Researcher: The target is a metallopeptidase family protein from Desulfuromonadales: MVKRRSFEERIEEVVSGLPEEYAGRLDNLVFIVEERPDAEKLAALGFDAPEELLGYYDGIPLTERTHDQVSYGPDRIYLFRRAIEEESKVSGLPLQRVIRETMWHEIAHYFGFSEEEMDPIEAQWLGGE

The starting minibinder is: MKYKYLKFDDKEYPKVSKEEFEKLKNEFLDSGGVVLESQDYEDGIYRLRAMVDNKYFYIYYVE

Folding the sequences together gives this model.
């Protein structure tokens, strides 16, 4: 009998599906699932509507950290459930794929990849190369 | 003391205090862990799932 996966279980599958060299580098990191971002956060980030923001990374990328920082508290990757689910509906893409692409983009920020590096690195993670 | 459990996605989450929730979260993160926190404002339920070495730890509190 096939059990329906929860949103949280789908997130766990994305983390487990990263190539081991990247999965093993995740450290002191919180994935935070929220229903939607508040209006003040949307405005501060330059978004007009909550469905435009599927996730965001809030932290100091690994490539930018120094030993003289006061604290490296946990980094946060926010995932907005309603926006992700709505994107799956309107695009026709499977929910798991929308979650994966959202998370991979934010995880790439955590690793310090530039926007120009996003498509190549995400293609590498998809292909196992 | 016996914890009350919330069942979600076939997992049973023991109920803890907010203080114990934060303490356990910080202990797990301090060990280099990765955690998943879900905030359900409609029901006031906060859930934690810890993801370290394929071991999962599940707790919740209600505000």
């Amino acid at each position: 009998m096939v059990k329906r996966r929860s949103f949280e279980e789908r997130i766990e599958e994305v983390v487990s599906g990263l190539p081991e060299e990247y999965a093993g580098r995740l450290d002191n990191l919180v994935f935070i699932v929220e229903e939607r971002p508040d209006a003040e956060k949307l405005a501060a980030l330059g978004f007009d509507a909550p469905e435009e923001l599927l996730g965001y990374y809030d932290g100091i990328p690994l490539t930018e950290r120094t030993h003289d920082q006061v604290s490296y508290g946990p980094d946060r990757i926010y995932l907005f459930r309603r926006a992700i689910e709505e994107e799956s509906k309107v695009s026709g893409l499977p929910l798991q794929r929308v979650i994966r692409e959202t998370m991979w983009h934010e995880i790439a920020h955590y690793f310090g990849f530039s926007e120009e590096e996003m498509d190549p690195i995400e293609a590498q993670w998809l292909g196992g190369e | 003391m016996k914890y009350k459990y919330l069942k979600f996605d076939d997992k049973e989450y023991p109920k803890v205090s907010k203080e114990e929730f934060e303490k356990l979260k910080n202990e797990f993160l301090d060990s280099g862990g990765v955690v998943l926190e879900s905030q359900d404002y409609e029901d006031g339920i906060y859930r934690l799932r810890a993801m370290v070495d394929n071991k999962y730890f599940y707790i919740y509190y209600v505000e």

Where do they meet?

Modeller: The binder's third strand pairs with the target's strand from Leu29 to Val33, and nearby side chains reach a target helix bearing Glu8, Ile11 and Glu12. The structures and the effects of each sequence change are computed, not measured.

Researcher: The first round changes the binder's aspartate 10 to tryptophan, glycine 33 to tyrosine, valine 34 to leucine and serine 38 to methionine. Is this variant a stronger binder?

Modeller: No, it's predicted to be far weaker, with no reliable placement. Loop residue Asp10 only grazes the target, but Gly33, just before the pairing strand, makes a backbone bond to target Asn28. Within the strand, Val34 lies against target Leu26, Leu29 and Phe31, and Ser38 hydrogen-bonds to target Glu8. Every replacement is bulkier, so crowding is plausible.

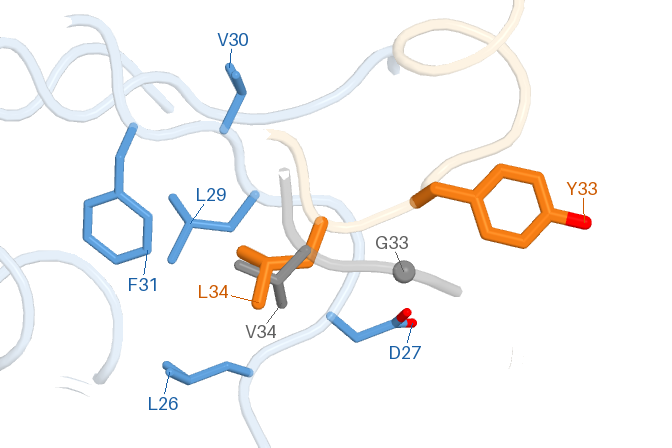
Binder valine 34 to leucine and glycine 33 to tyrosine near target Leu26, Leu29 and Phe31, with old side chains gray, new ones orange and target residues blue. In every panel, a dashed line is a polar contact in that particular model; the description keeps to bonds found in a majority of the models.

Researcher: Do glycine 33 to asparagine and methionine 51 to valine help or harm?

Modeller: They harm predicted binding greatly, leaving no credible complex. Met51, in the fourth strand, has no lasting target contact. The loop may need glycine's flexibility, but neither substitution is tested alone.

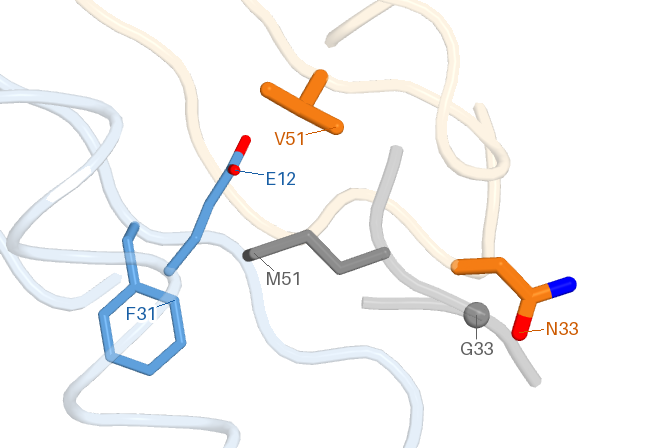
Binder glycine 33 to asparagine and methionine 51 to valine, with target Glu12 and Phe31.

Researcher: Do aspartate 9 to glutamate and glycine 32 to alanine make the association less stable?

Modeller: Yes, far less in the prediction, which finds no dependable arrangement. Both sit in loops. Asp9 hydrogen-bonds to target Ser6 beside the like-charged target Glu9, while Gly32 only brushes the target. A longer acid or a stiffer loop could be responsible.

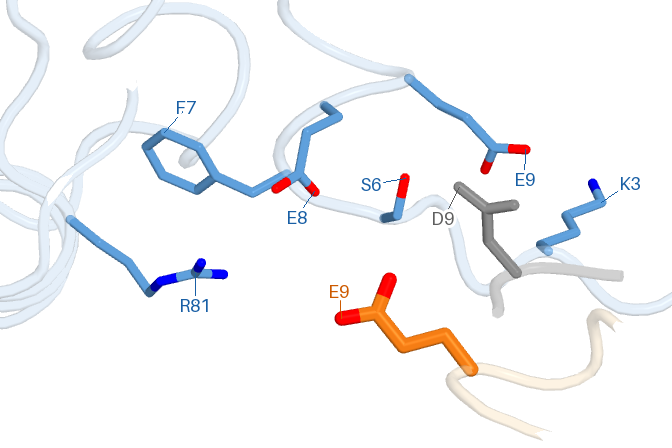
Binder aspartate 9 to glutamate near target Ser6, Glu8 and Glu9.

Researcher: What follows from aspartate 9 to serine, leucine 29 to methionine, glutamate 42 to glutamine and methionine 51 to phenylalanine?

Modeller: Predicted binding becomes far weaker, and the placement uncertain. Besides Asp9's hydrogen bond, this risks the fit of helix residue Leu29 against target Asn28, Leu29, Val30 and Pro74. It also removes the charge behind loop residue Glu42's salt bridge with target Arg82.

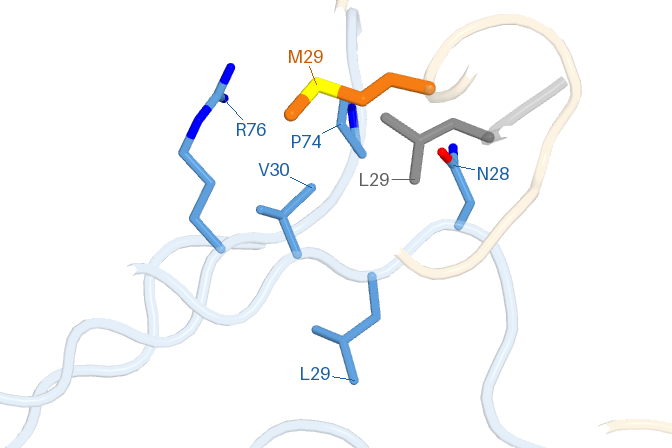
Binder leucine 29 to methionine near target Asn28, Val30 and Pro74.

Researcher: Do tyrosine 41 to lysine and glutamate 42 to aspartate make a stronger binder?

Modeller: Yes, stronger by prediction, and both are carried forward. In this loop, Tyr41 hardly reaches target Glu34, whereas lysine forms a salt bridge with it. Glu42 bridges to target Arg82 but sits near the acidic target Glu35; aspartate pairs with target Arg36 instead. Better charge matching probably explains the pair's gain.

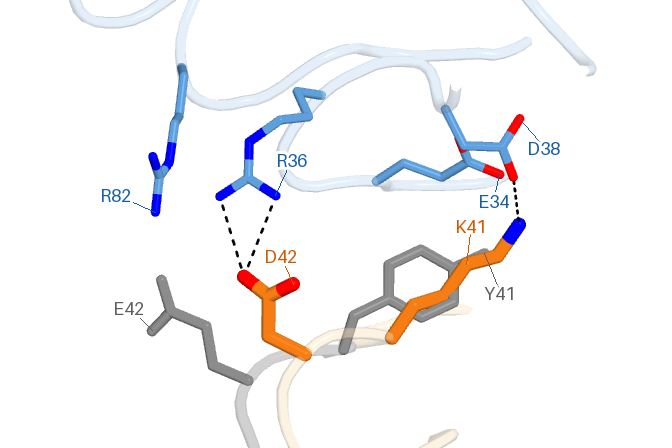
Binder tyrosine 41 to lysine and glutamate 42 to aspartate, with target Glu34, Arg36, Asp38 and Arg82.

Researcher: Tell me plainly whether glutamine 39 to valine helps or harms.

Modeller: It helps predicted binding and joins the best design so far. Valine keeps the backbone bond to target Val33 and the contact with target Glu34, while giving up one with target Ile32. Its branched side chain favors strands, so it may steady this end of the pairing.

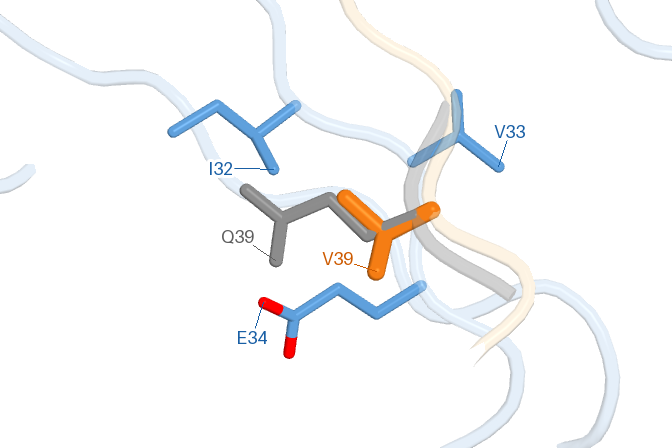
Binder glutamine 39 to valine beside target Ile32, Val33 and Glu34.

Researcher: Do glutamate 37 to aspartate and tyrosine 56 to phenylalanine destabilize the association?

Modeller: Yes, severely in the prediction, with no convincing placement. Glu37 sits mid-strand, its backbone bonded to target Phe31 and Val33, and aspartate generally suits strands poorly. Tyr56, in the fifth strand, rests against target Glu12 and loses its hydroxyl. Either could matter.

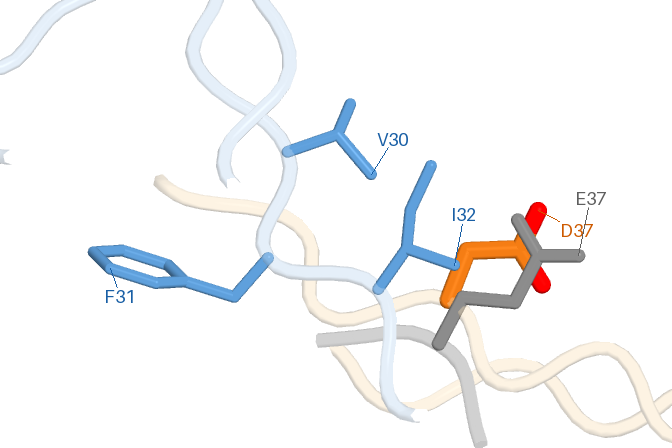
Binder glutamate 37 to aspartate near target Val30, Phe31 and Ile32.

Researcher: What consequence does leucine 29 to tyrosine have?

Modeller: Modelled binding becomes far weaker. Tyrosine still touches target Val30 and Pro74, but no longer target Asn28 or Leu29, and binder Gly33 loses its backbone bonds to those two. The ring seems too bulky for this corner.

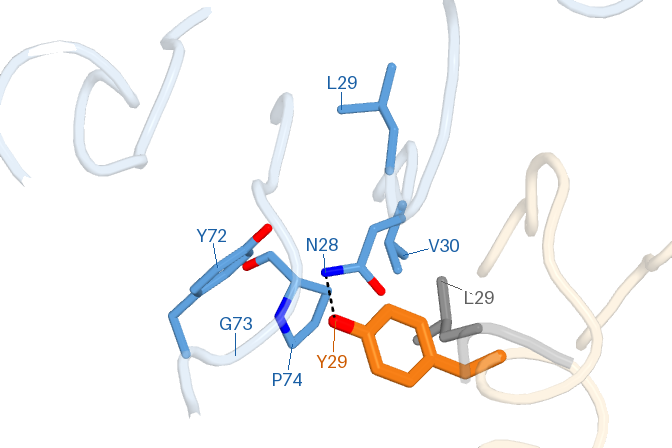
Binder leucine 29 to tyrosine near target Asn28, Leu29, Val30 and Pro74.

Researcher: Is the binder stronger with lysine 11 to alanine, glutamate 37 to tyrosine, lysine 41 to arginine and arginine 47 to lysine?

Modeller: No, it's expected to be far weaker. Tyr37 keeps the backbone bonds and adds contact with target Ile32, and position 11, in the second strand, stays clear of the target. But Lys41's salt bridge to target Asp38 disappears, as does that from Arg47, in the fourth strand, to target Glu8. Binder Asp9 also loses its bond to target Ser6. Keeping a charge does not guarantee keeping its partner.

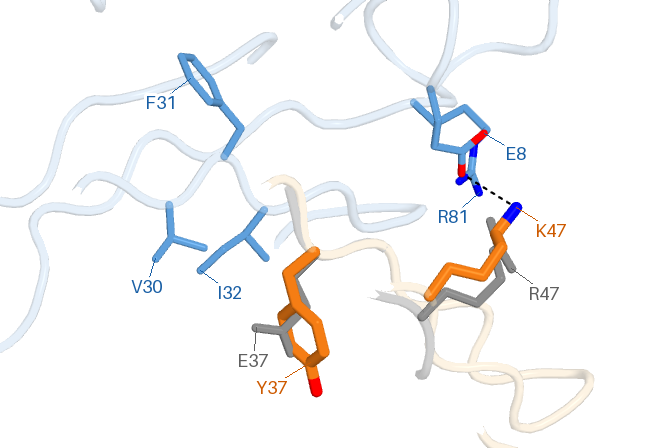
Binder glutamate 37 to tyrosine and arginine 47 to lysine, with target Glu8, Phe31, Ile32 and Arg81.

Researcher: Do phenylalanine 8 to tyrosine, lysine 25 to arginine, valine 34 to methionine and tyrosine 56 to arginine help or harm?

Modeller: Together they help predicted binding, and all are kept. In the first strand, Tyr8 adds hydrogen bonds to target Glu8 and Arg81, which phenylalanine cannot make. In the helix, Arg25 newly reaches target Val30, though near the like-charged target Arg76. Met34 trades target Leu26 and Leu29 for Glu12 and Val15, keeping Phe31. Arg56 turns simple contact with target Glu12 into a salt bridge. These gains apparently outweigh losing binder Gly33's bond to target Asn28.

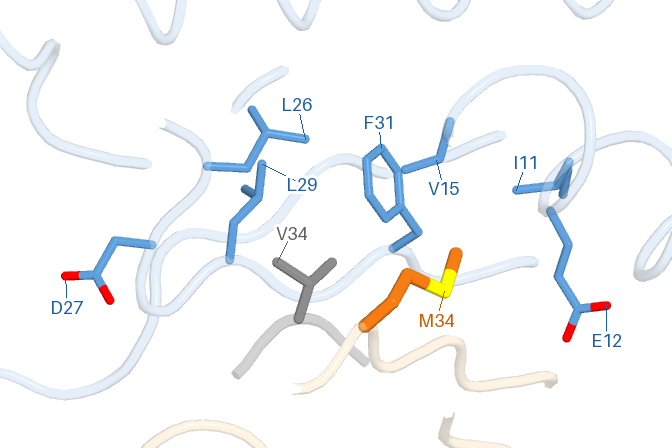
Binder valine 34 to methionine among target Glu12, Val15, Leu26, Leu29 and Phe31.

Researcher: Does leucine 36 to glycine make the association less stable?

Modeller: Yes, the predicted association is far less stable. From the pairing strand, Leu36 nestles against target Glu8, Ile11 and Phe31, whereas glycine merely grazes Phe31. The binder shifts, and its Arg25, Met34 and Lys41 each lose a contact, suggesting that leucine anchors the interface.

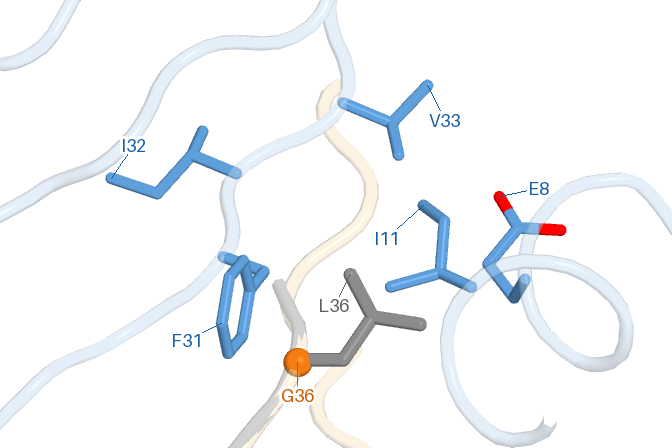
Binder leucine 36 to glycine near target Glu8, Ile11 and Phe31.

Researcher: What do serine 31 to alanine and serine 38 to threonine do to binding?

Modeller: Predicted binding is about unchanged, so neither is kept. Helix position 31 has no lasting target contact either way. Threonine preserves the hydroxyl's bond to target Glu8 and adds contact with target Val33, while binder Arg25 leaves target Val30.

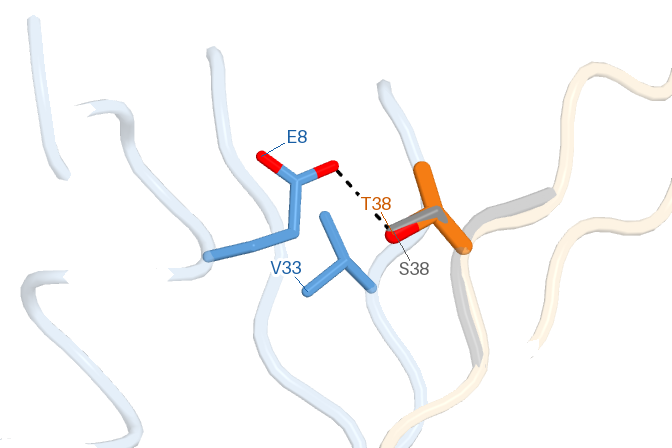
Binder serine 38 to threonine with target Glu8 and Val33.

Researcher: Do leucine 36 to methionine and arginine 56 to valine give a stronger binder?

Modeller: No, a weaker one in the prediction. Methionine keeps leucine's contacts and also reaches target Glu12 and Val33, but valine gives up the salt bridge to Glu12. That loss may outweigh the extra packing, though methionine could also fit less well.

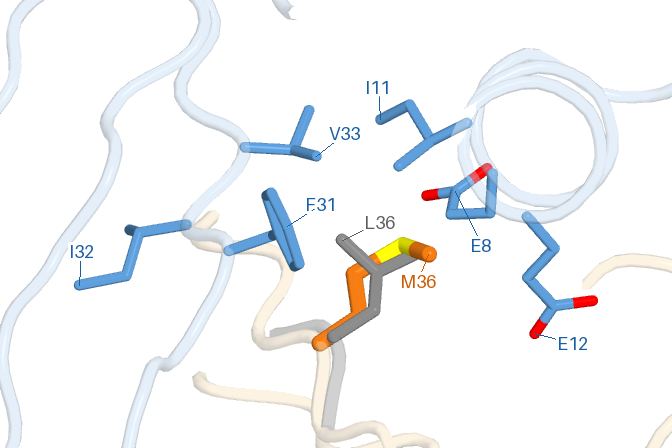
Binder leucine 36 to methionine among target Glu8, Ile11, Glu12, Phe31 and Val33.

Researcher: Do valine 35 to serine, leucine 36 to glycine, arginine 47 to glutamate and arginine 49 to histidine help or harm?

Modeller: They harm predicted binding greatly, and no trustworthy complex emerges. The glycine is already damaging alone. Strand residue Val35 also normally covers target Val30, and Arg49, in the fourth strand, forms a salt bridge with target Glu12. Any benefit from reversing Arg47's charge near target Arg81 cannot be seen here.

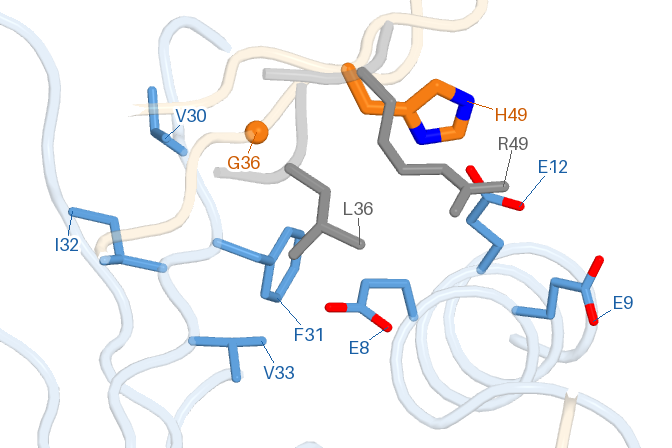
Binder arginine 49 to histidine and leucine 36 to glycine, laid onto the earlier design's pose, near target Glu8, Glu12 and Phe31.

Researcher: Is the association less stable with arginine 25 to tyrosine, glutamate 37 to isoleucine, lysine 41 to tyrosine and phenylalanine 57 to leucine?

Modeller: Yes, far less by prediction, with the placement unresolved. Arg25 and Glu37 both lie against target Val30, and Phe57, in the fifth strand, has no lasting target contact. Tyrosine cannot replace Lys41's salt bridges to target Glu34 and Asp38, which is one possible cause.

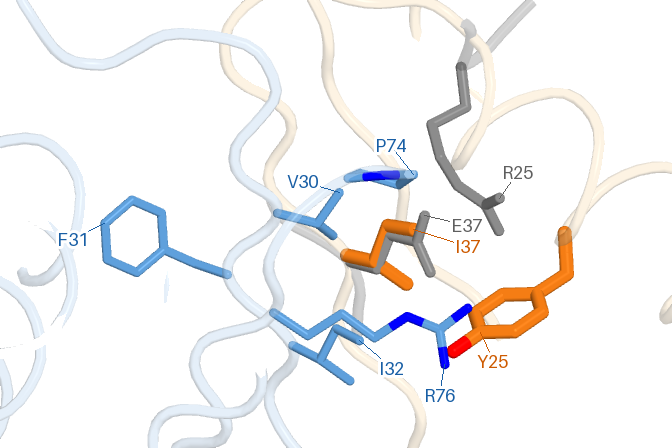
Binder glutamate 37 to isoleucine and arginine 25 to tyrosine near target Val30, Phe31 and Arg76.

Researcher: What follows from tyrosine 8 to leucine, valine 39 to glutamate, lysine 41 to tyrosine and aspartate 42 to glutamate?

Modeller: Computed binding becomes far weaker. Leu8 loses the bonds to target Glu8 and Arg81, and position 42 its faint touch on target Arg36. Tyr41 offers target Glu34 a hydrogen bond in place of the salt bridges, while Glu39 puts a like charge beside that same acid. Charge matching probably suffers.

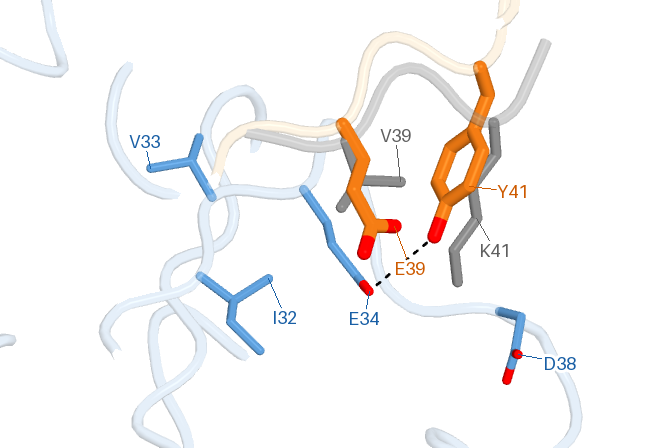
Binder valine 39 to glutamate and lysine 41 to tyrosine near target Glu34 and Asp38.

Researcher: Is the glutamate 37 to alanine variant a stronger binder?

Modeller: No, it's predicted to be far weaker, without a reliable placement. Glu37 lies against target Val30, but its bonds to target Phe31 and Val33 use backbone atoms that alanine also has. The contacts don't fully explain so large a loss.

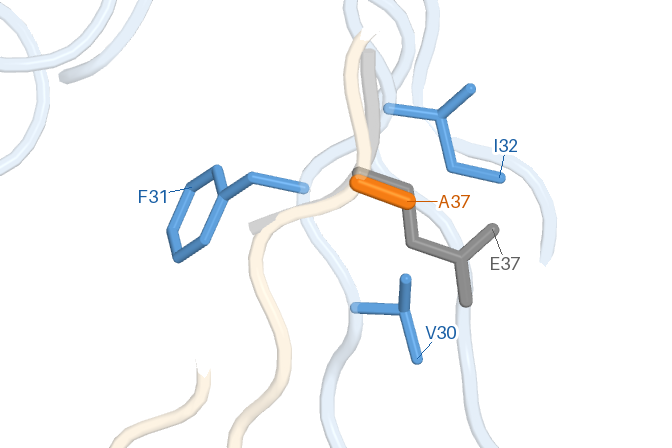
Binder glutamate 37 to alanine beside target Val30, Phe31 and Ile32.

Researcher: Do serine 38 to aspartate, valine 39 to glutamate, tyrosine 46 to threonine and arginine 56 to tyrosine help or harm?

Modeller: They harm predicted binding greatly. Asp38 gains a salt bridge to target Arg81 but replaces the hydrogen bond to target Glu8 with a like-charge encounter, and Glu39 again sits by target Glu34. Tyr56 hydrogen-bonds to target Glu12 in place of the salt bridge. Position 46, in the fourth strand, stays out of contact. Added negative charge is a likely liability.

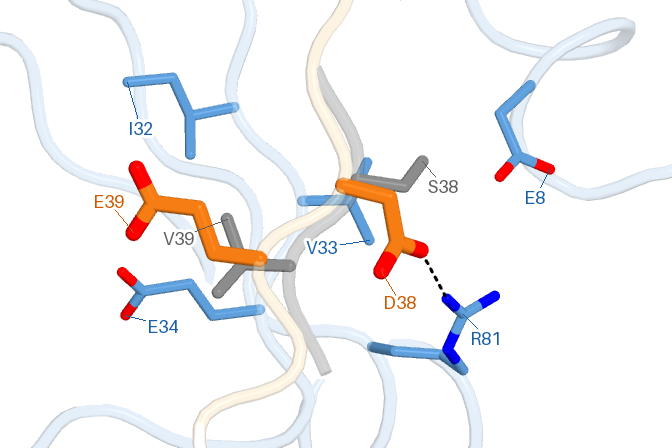
Binder valine 39 to glutamate and serine 38 to aspartate, with target Glu8, Glu34 and Arg81.

Researcher: Which design comes out best overall?

Modeller: The one combining the substitutions from rounds five, six and ten: MKYKYLKYDDKEYPKVSKEEFEKLRNEFLDSGGMVLESVDKDDGIYRLRAMVDNKRFYIYYVE

It has a confidently modelled interface and is predicted to bind far better than the start.

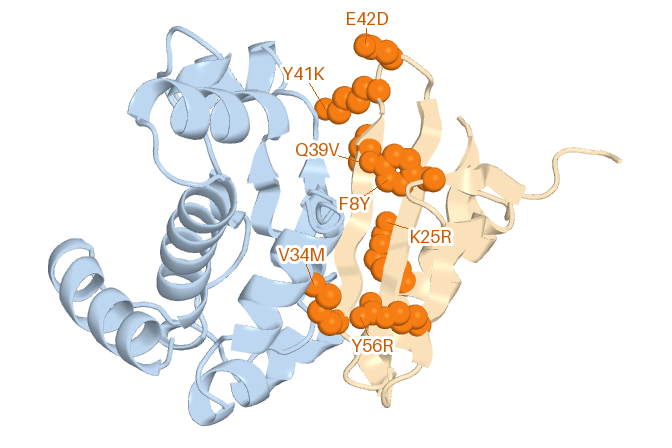
The whole final complex, target pale blue and binder pale orange, with side chains that differ from the start as orange spheres.

Researcher: What does this target want from a binder?

Modeller: The predictions favor a strand whose positions 35, 37 and 39 make backbone bonds to target Phe31 and Val33. Single substitutions support Leu36 as a hydrophobic anchor, leucine over tyrosine at 29, glutamate over alanine at 37 and valine over glutamine at 39.

Grouped changes suggest Met34 against target Val15 and Phe31, hydroxyls at 8 and 38 for target Glu8, and positive side chains at 41 for target Glu34 and Asp38 and at 49 and 56 for target Glu12. They also argue against acids at 38 and 39, shrinking the anchor, or trading those salt bridges for neutral contacts.